# Reading a nanobody interface against a Virgibacillus glutaredoxin

The starting design is a 115-residue nanobody (VHH), modelled across a loop and a strand of a glutaredoxin family protein from Virgibacillus.

Target sequence: MNERNVIVYVSDDCSQCDKLLAHLNTLNVNFQTKNVSENHEYMEQLQEKGVFGTPVTFVDDQMVLGLQKNKINRILSAGNQGSTFFSSEYGSY

Starting nanobody: QVQLQESGGGLVQPGGSLRLSCAASGSVSSIEMAGWYRQPPGKQREWVATIYSEDKTFYADSVKGRFAISRDNAKNTVYLQMNDLKPEDTAVYYCNALIDGRISWGQGTQVTVSS

Structure prediction before any mutation:
């Protein structure tokens, strides 16, 4: 299995956050959410990185600001190429 | 691959001004977010300012009104104008930038404010 570390920072009353999470669900991607409205430590984590908005998606060590579906799709697909995550015995992906 | 290089640091008297530059080179598409950070002597690195691609800016309270972040997309360069400098602004200043999903950091430039 190829497992990506996907973390999404979200906030309450955020329509773009809802759309992003729905998009990730359609991609069948395992992810965690960190709600900055529920835990101020999450807000501090973003602000220390200079980020002042949600949603923000981390895919492993890459960061995607806002609702950028095409960029998320590309980042997830890049991890698939030539990789051994689901088919090391069968070749690249 | 993107490389960032800071310049413009130096020694300045209190009340003086400096302008820092952060030039991006390599496979630079567009800068979605860039920031300045500083590490005072013996302390942890701290956030100073952020600029987004739509030119929205944010500042730490300690520099608000004295520092201004800006950028020149044609030159792939981000600037920090520092005015009314104080001894507590002494630090190594680092820039970073988010380009194509990855954050790159510069190596830092020393700013020393001394009477």
């Amino acid at each position: 299995m190829n497992e990506r570390n996907v973390i999404v920072y979200v906030s309450d009353d955020c329509s773009q956050c809802d759309k992003l999470l729905a998009h990730l669900n359609t991609l069948n991607v395992n992810f965690q959410t960190k709600n900055v409205s529920e835990n101020h430590e999450y807000m501090e984590q973003l602000q220390e990185k200079g980020v002042f908005g949600t949603p923000v998606t981390f895919v492993d060590d890459q960061m995607v600001l806002g609702l950028q579906k095409n960029k998320i799709n590309r980042i997830l697909s890049a991890g698939n190429q030539g990789s051994t995550f689901f088919s090391s015995e069968y070749g690249s992906y | 691959q993107v490389q960032l290089q800071e310049s413009g640091g130096g020694l300045v008297q209190p009340g003086g001004s400096l302008r820092l530059s952060c030039a991006a080179s390599g496979s630079v598409s567009s800068i979605e977010m860039a920031g300045w950070y500083r590490q005072p002597p013996g302390k942890q690195r701290e956030w100073v300012a952020t600029i987004y691609s739509e030119d929205k800016t944010f500042y730490a309270d300690s520099v608000k009104g004295r520092f201004a972040i800006s950028r020149d997309n044609a030159k792939n360069t981000v600037y920090l104008q520092m005015n009314d400098l104080k001894p507590e602004d002494t630090a190594v200043y680092y820039c970073n930038a988010l380009i194509d999903g990855r954050i790159s950091w510069g190596q830092g430039t020393q700013v020393t404010v001394s009477s």

Numbering runs sequentially along each chain, with no antibody scheme. All structures and effects on binding here come from computation, and none has been measured.

The binder's framework residues Trp47 and Tyr37, with Thr50, Tyr52 and Phe58 of CDR2, gather around the target's Lys49 and the following Gly50–Phe52 loop. Binder Met33 in CDR1 and Leu98, Gly101 and Ile103 in CDR3 meet the target strand carrying Met63 and Leu65. Salt bridges join binder Glu32 to target Lys71 and binder Arg102 to target Asp61.

A script chooses the replacements, applying each set to the running best, which begins as this design.

## Candidate 1: L98F

Binder Leu98, in CDR3, rests against target Met63 and Leu65. Predicted binding strength for the L98F variant is far lower than for the running best. No reliable pose emerges. Phenylalanine is hydrophobic too, but its rigid ring may be too large for this spot.

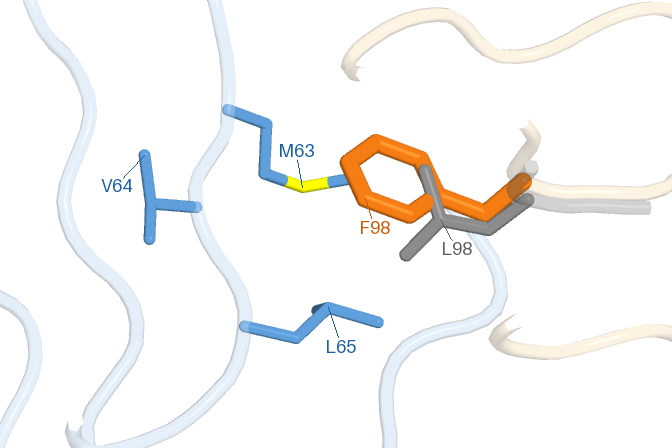
L98F beside target Met63, Val64 and Leu65, with the old side chain gray, the new one orange and target residues blue. Here and below, any dashes link polar atoms that lie close in one sampled model; a bond that most other predictions lack is treated as absent in the text.

## Candidate 2: T50N and I103L

Binder Thr50 touches target Gly50 and hydrogen-bonds to its backbone, while binder Ile103 lies against target Met63. The computed effect of T50N with I103L is unfavorable for binding.

Asn50 keeps the Gly50 contacts and also reaches target Phe52, and Leu103 still meets Met63. Nearby, binder Tyr37 gains a hydrogen bond to the Gly50 backbone, while binder Trp47 loses touch with that glycine. The loop may be seated less well, though this pair cannot tell us which replacement is responsible.

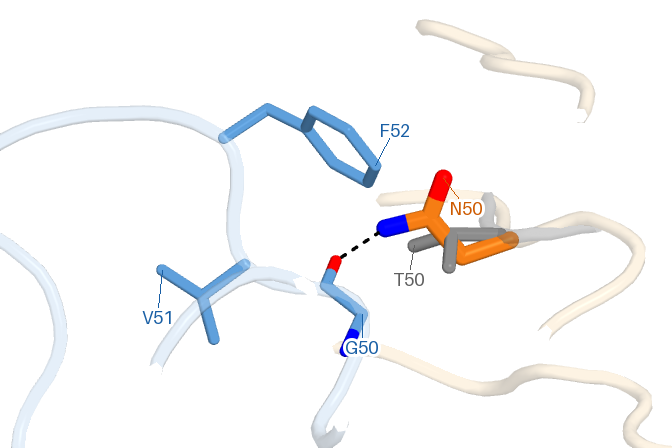
T50N beside target Gly50, Val51 and Phe52.

## Candidate 3: T50A

T50A trims the binder threonine that contacts target Gly50, removing its hydroxyl. Predicted binding goes down sharply, and the model cannot place the binder with confidence. Alanine has no side-chain group to hydrogen-bond with the loop backbone and fills less space, and both losses could matter.

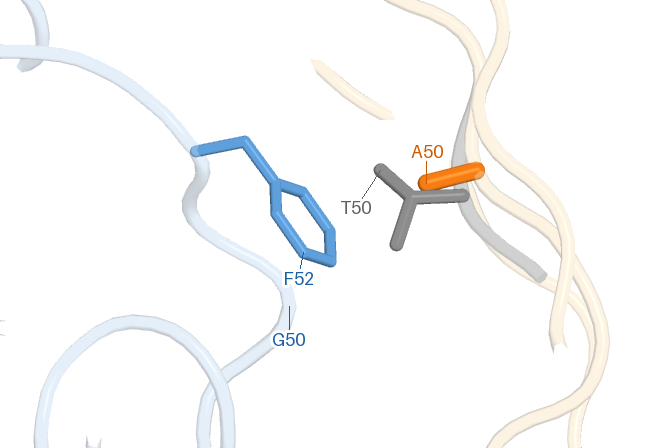
T50A beside target Gly50 and Phe52.

## Candidate 4: Y52G

Binder Tyr52, in CDR2, hydrogen-bonds to the backbone of target Gly50 and Phe52 and leans on target Leu65. Against the target, the Y52G variant is predicted to perform far worse than the running best. Its placement is uncertain. Removing the side chain presumably breaks a link between the target's loop and strand, and glycine may also loosen CDR2.

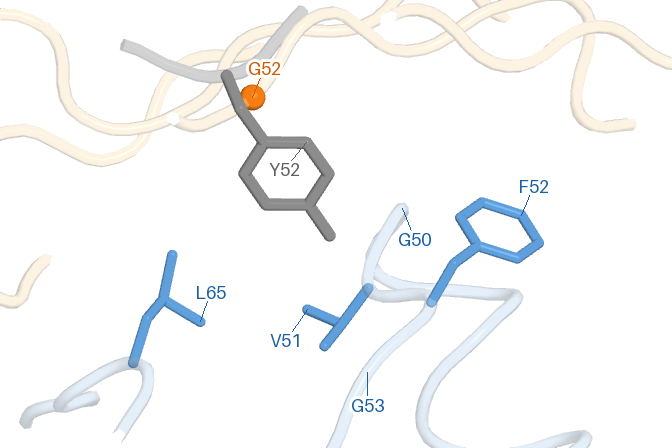
Y52G beside the target's Gly50–Gly53 loop and Leu65.

## Candidate 5: Y52F

Y52F keeps the binder ring that meets target Leu65 but drops the hydroxyl available to the loop backbone. Computed binding strength is much lower than for the running best, with no dependable pose. Since only an oxygen is removed, the hydroxyl's hydrogen bonding is probably central to what Tyr52 contributes.

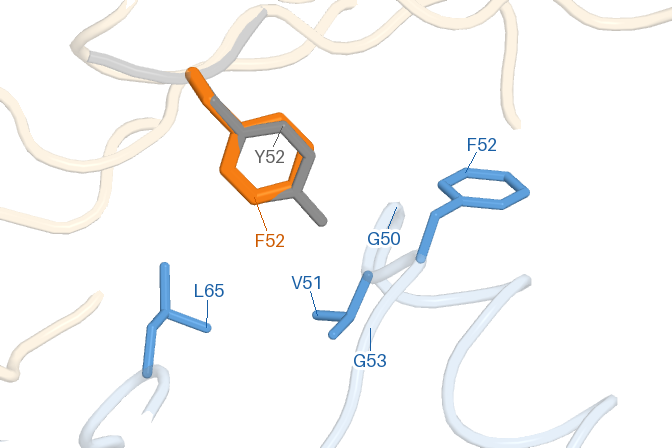
Y52F, laid onto the earlier design's pose, beside the target's Gly50–Gly53 loop and Leu65.

## Candidate 6: Y52W and R102T

Binder Tyr52 spans the target loop and Leu65. Binder Arg102 forms a salt bridge with target Asp61 and lies against target Gln62. The modelled effect of Y52W with R102T is unfavorable for binding.

Trp52 hydrogen-bonds to the target's Gly50 backbone and touches Val51 and Phe52, but gives up Leu65 and the Phe52 hydrogen bond. Binder Thr50 also loses its hydrogen bond to Gly50. Thr102 hydrogen-bonds to Gln62, without the salt bridge. Tryptophan's NH may partly stand in for the hydroxyl, but the cost cannot be divided between the replacements.

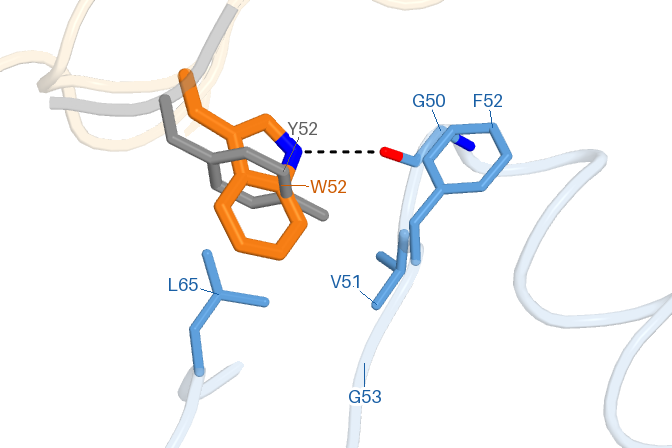
Y52W beside the target's Gly50–Gly53 loop and Leu65.

## Candidate 7: M33I

Binder Met33, in CDR1, nestles among target Val51, Met63 and Leu65. With M33I, expected binding drops steeply, and no convincing complex forms. Isoleucine branches right beside the backbone, which may put bulk where this hydrophobic patch has no room for it.

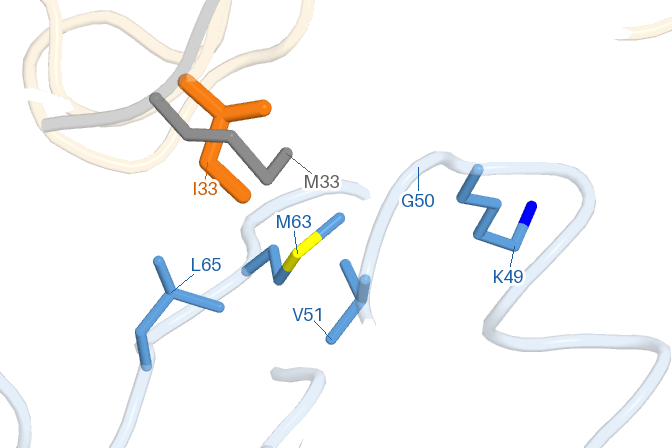
M33I near target Val51, Met63 and Leu65.

## Candidate 8: T50N

T50N now comes alone, changing the binder threonine bonded to target Gly50. The variant is predicted to perform worse than the running best.

Asn50 still touches Gly50 and bonds to its backbone. Binder Met33 gains contact with that glycine and binder Tyr37 a hydrogen bond to it, while binder Trp47 again loses contact. Asparagine apparently supplies the polar group without threonine's fit. T50N could therefore account for candidate 2 without any help from I103L.

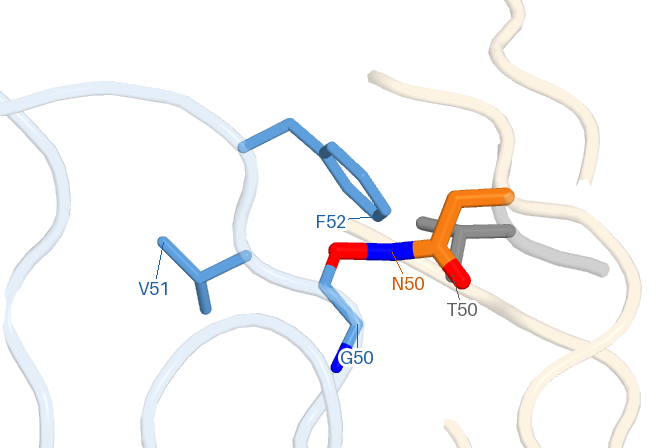
T50N on its own, beside target Gly50, Val51 and Phe52.

## Candidate 9: I103F

Binder Ile103, in CDR3, sits against target Met63. Binding strength for the I103F variant is computed to be lower than for the running best. Phe103 still touches Met63, but binder Tyr52 loses its hydrogen bond to target Gly50. The larger ring may nudge the binder out of its preferred seating.

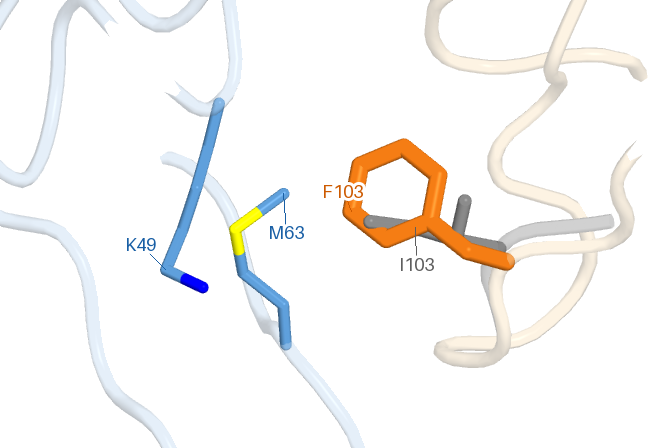
I103F near target Lys49 and Met63.

## Candidate 10: G101A

Binder Gly101, in CDR3, makes a backbone-to-backbone hydrogen bond with target Met63. The predicted effect of G101A is favorable for binding, and this variant becomes the running best.

Ala101 makes the same bond, so the contacts do not explain the gain. Alanine allows fewer backbone conformations than glycine and may hold CDR3 ready to pair with the target strand.

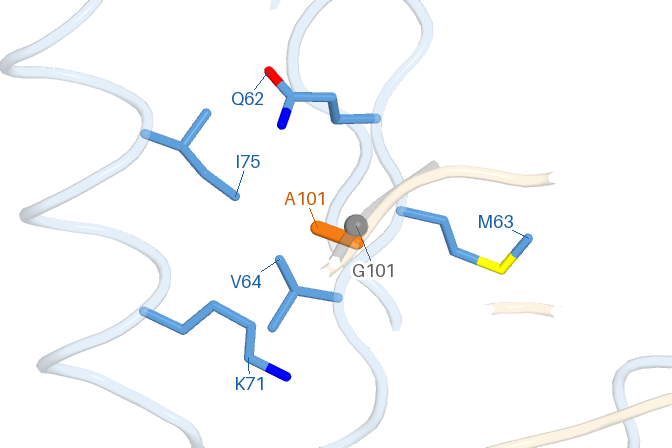
G101A near target Gln62, Met63, Val64, Lys71 and Ile75.

## Candidate 11: E32H and F58I

Binder Glu32 hydrogen-bonds to target Gln68 and pairs with target Lys71, while binder Phe58 rests on target Phe52. With E32H and F58I, modelled binding goes down a long way.

The binder adopts a different pose, where His32 has no stable partner and Ile58 touches target Thr26. Losing a charge pair and an aromatic contact together plausibly unseats it, though neither loss is tested alone.

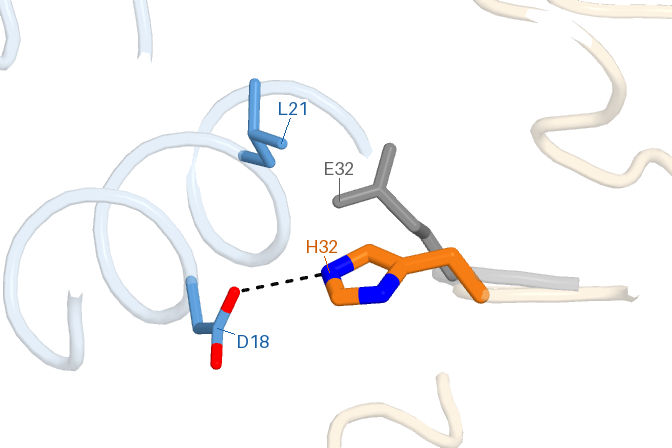
E32H near target Asp18 and Leu21, with the old binder laid onto the new pose.

## Candidate 12: M33L and I103V

Binder Met33 contacts target Val51, Met63 and Leu65, and binder Ile103 shares Met63. The variant with M33L and I103V is predicted to perform better than the running best and takes its place, with Ala101 retained.

Leu33 keeps only Leu65, and Val103 just grazes Met63, so added contact is not the explanation. Leucine is less flexible than methionine and branches farther out than isoleucine, while valine might ease crowding. Neither replacement can be credited separately.

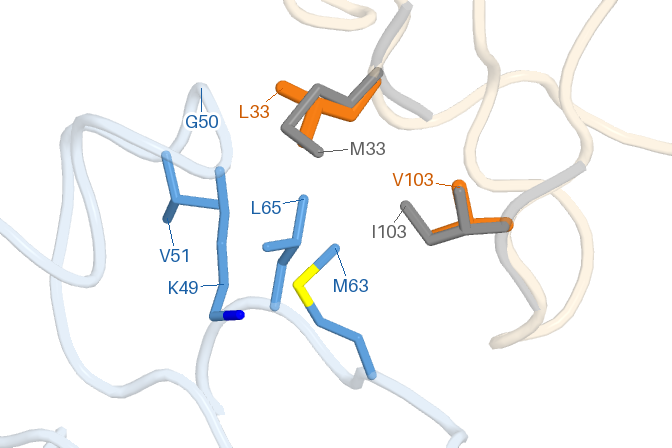
M33L and I103V near target Val51, Met63 and Leu65.

## Candidate 13: A34S and K56N

Neither binder Ala34 in CDR1 nor binder Lys56 in CDR2 has a lasting contact with the target. Predicted binding strength with A34S and K56N is about level with the running best, which stays unchanged.

Ser34 and Asn56 also stay clear of the target, although binder Thr50 picks up contact with target Phe52. Lying outside the contact surface probably explains why these changes are tolerated.

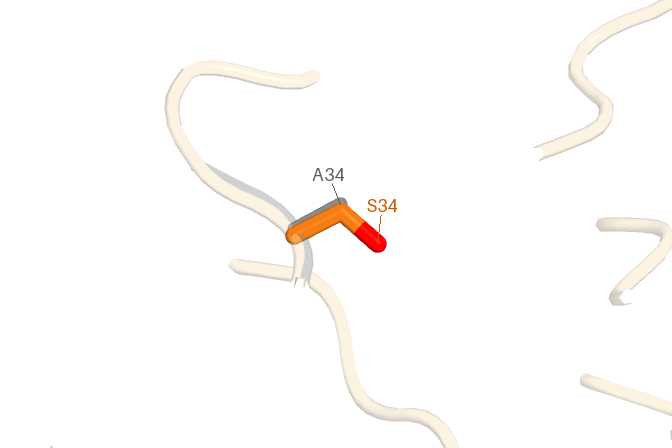
A34S, with no target residue close enough to be drawn.

## Candidate 14: A101G

A101G restores glycine where the binder backbone bonds to target Met63, now with Leu33 and Val103 present. The computed effect is strongly unfavorable for binding.

Gly101 keeps the hydrogen bond, so again the contacts offer no explanation. Together with candidate 10, this shows alanine is preferred in both backgrounds, possibly because it steadies CDR3.

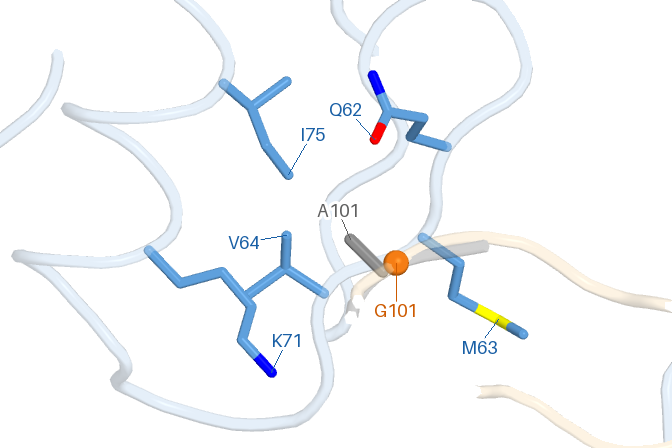
A101G near target Gln62, Met63, Val64, Lys71 and Ile75.

## Candidate 15: T50W

T50W puts a large aromatic in place of the binder threonine that fits against target Gly50. Predicted binding falls sharply, leaving no trustworthy pose. The indole probably cannot fit so close to the loop. With the alanine and asparagine results, this suggests that both compact shape and hydrogen bonding count here.

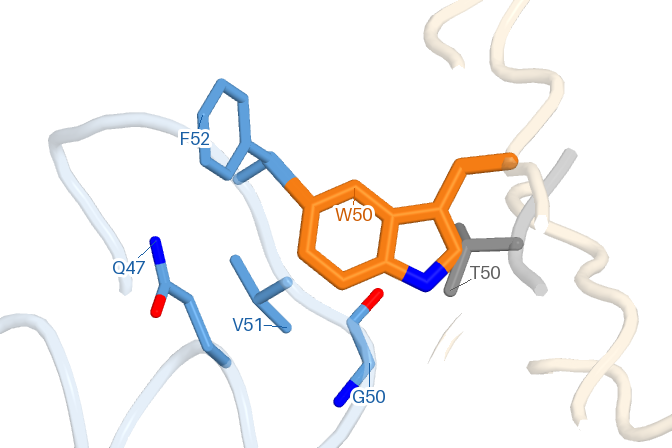
T50W near target Gln47, Gly50, Val51 and Phe52.

## Candidate 16: Y52N and A101G

In the running best, binder Tyr52 bonds to the target's Phe52 backbone and touches Leu65, while binder Ala101 pairs with target Met63. The variant with Y52N and A101G is expected to perform far worse than the running best.

Gly101 retains its backbone bond, but Asn52 makes no persistent contact, perhaps being too short. Because A101G alone already causes a large predicted loss, asparagine's share is unknown.

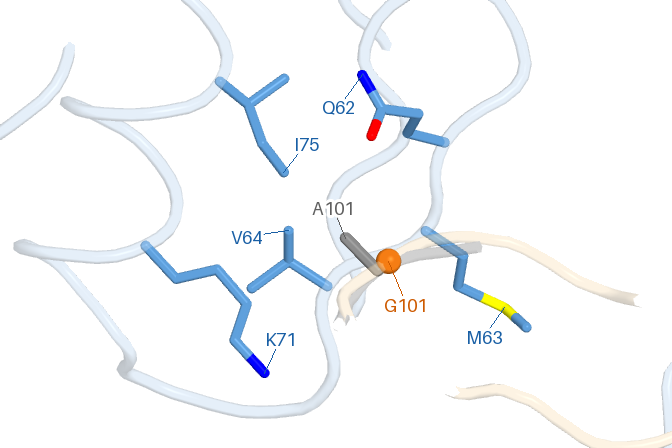
A101G, from the pair with Y52N, near target Gln62, Met63 and Val64.

## Candidate 17: Y52F and F58V

Binder Tyr52 and Phe58 both engage target Phe52, through a backbone hydrogen bond and packing respectively. Modelled binding strength with Y52F and F58V is far lower than for the running best, and the pose is unresolved. Y52F did this alone in an earlier background, so the missing hydroxyl may suffice, and we learn little about Val58.

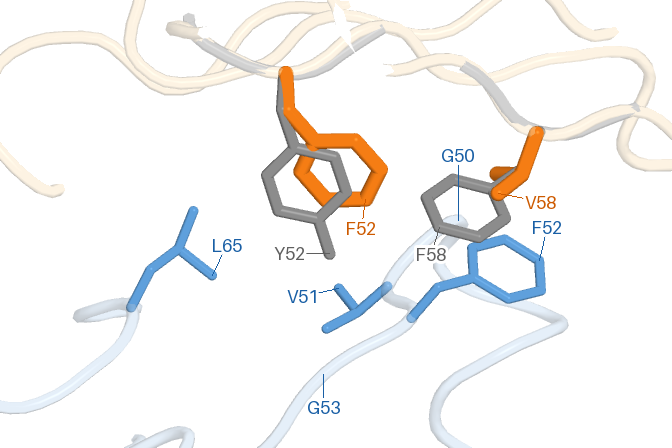
Y52F and F58V, laid onto the earlier design's pose, near the target's Gly50–Gly53 loop and Leu65.

## Candidate 18: L33D

Binder Leu33 lies against target Leu65. The predicted effect of L33D is heavily unfavorable for binding.

The binder shifts to another pose, in which Asp33 hydrogen-bonds to target Gln68 and forms a salt bridge with target Lys71, the partners Glu32 has in the running best. A carboxylate probably suits the hydrophobic patch too poorly for these new polar contacts to compensate.

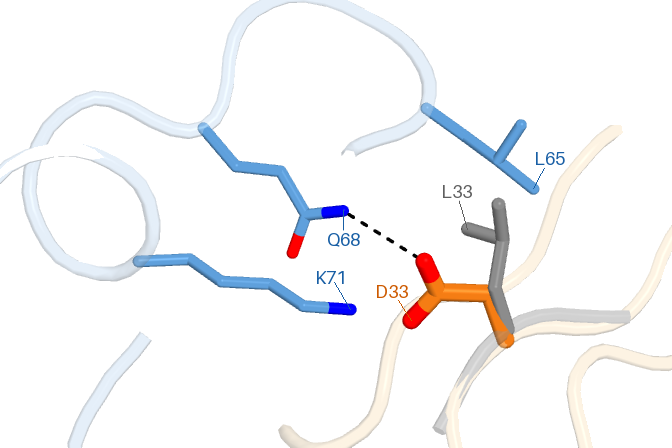
L33D near target Leu65, Gln68 and Lys71, with the old binder laid onto the new pose.

## The final design and what this target wants

The overall best is candidate 12, carrying M33L, G101A and I103V. It is predicted to bind far better than the start, with a confidently modelled interface that also includes a salt bridge from binder Asp100 to target Arg74.

Final nanobody: QVQLQESGGGLVQPGGSLRLSCAASGSVSSIELAGWYRQPPGKQREWVATIYSEDKTFYADSVKGRFAISRDNAKNTVYLQMNDLKPEDTAVYYCNALIDARVSWGQGTQVTVSS

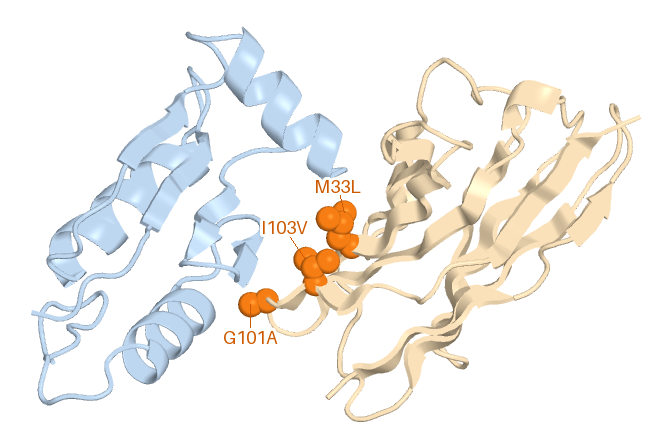
The final complex, with the target pale blue, the binder pale orange and side chains that differ from the start as orange spheres.

At the target's Gly50–Phe52 loop, the predictions favor side chains that hydrogen-bond to the backbone and also fit closely: compact threonine at binder position 50 and tyrosine, hydroxyl included, at 52. Binder Tyr37, Trp47 and Phe58 complete this side, though none is tested alone.

Along the target's Met63–Leu65 strand, they favor moderately sized aliphatic residues: leucine at binder positions 33 and 98, and valine at 103 in combination with Leu33. Alanine at 101 is the best-supported improvement, pairing with the strand through its backbone.

Around the edge, binder Glu32, Asp100 and Arg102 complement target Lys71, Arg74 and Asp61. Keeping those charges is sensible, although their individual worth is not isolated.

The predictions argue against phenylalanine at binder positions 98 or 103, isoleucine or aspartate at 33, glycine at 101, and every substitute tried for Thr50 or Tyr52. On this surface, they appear to reward fit more than additional contacts.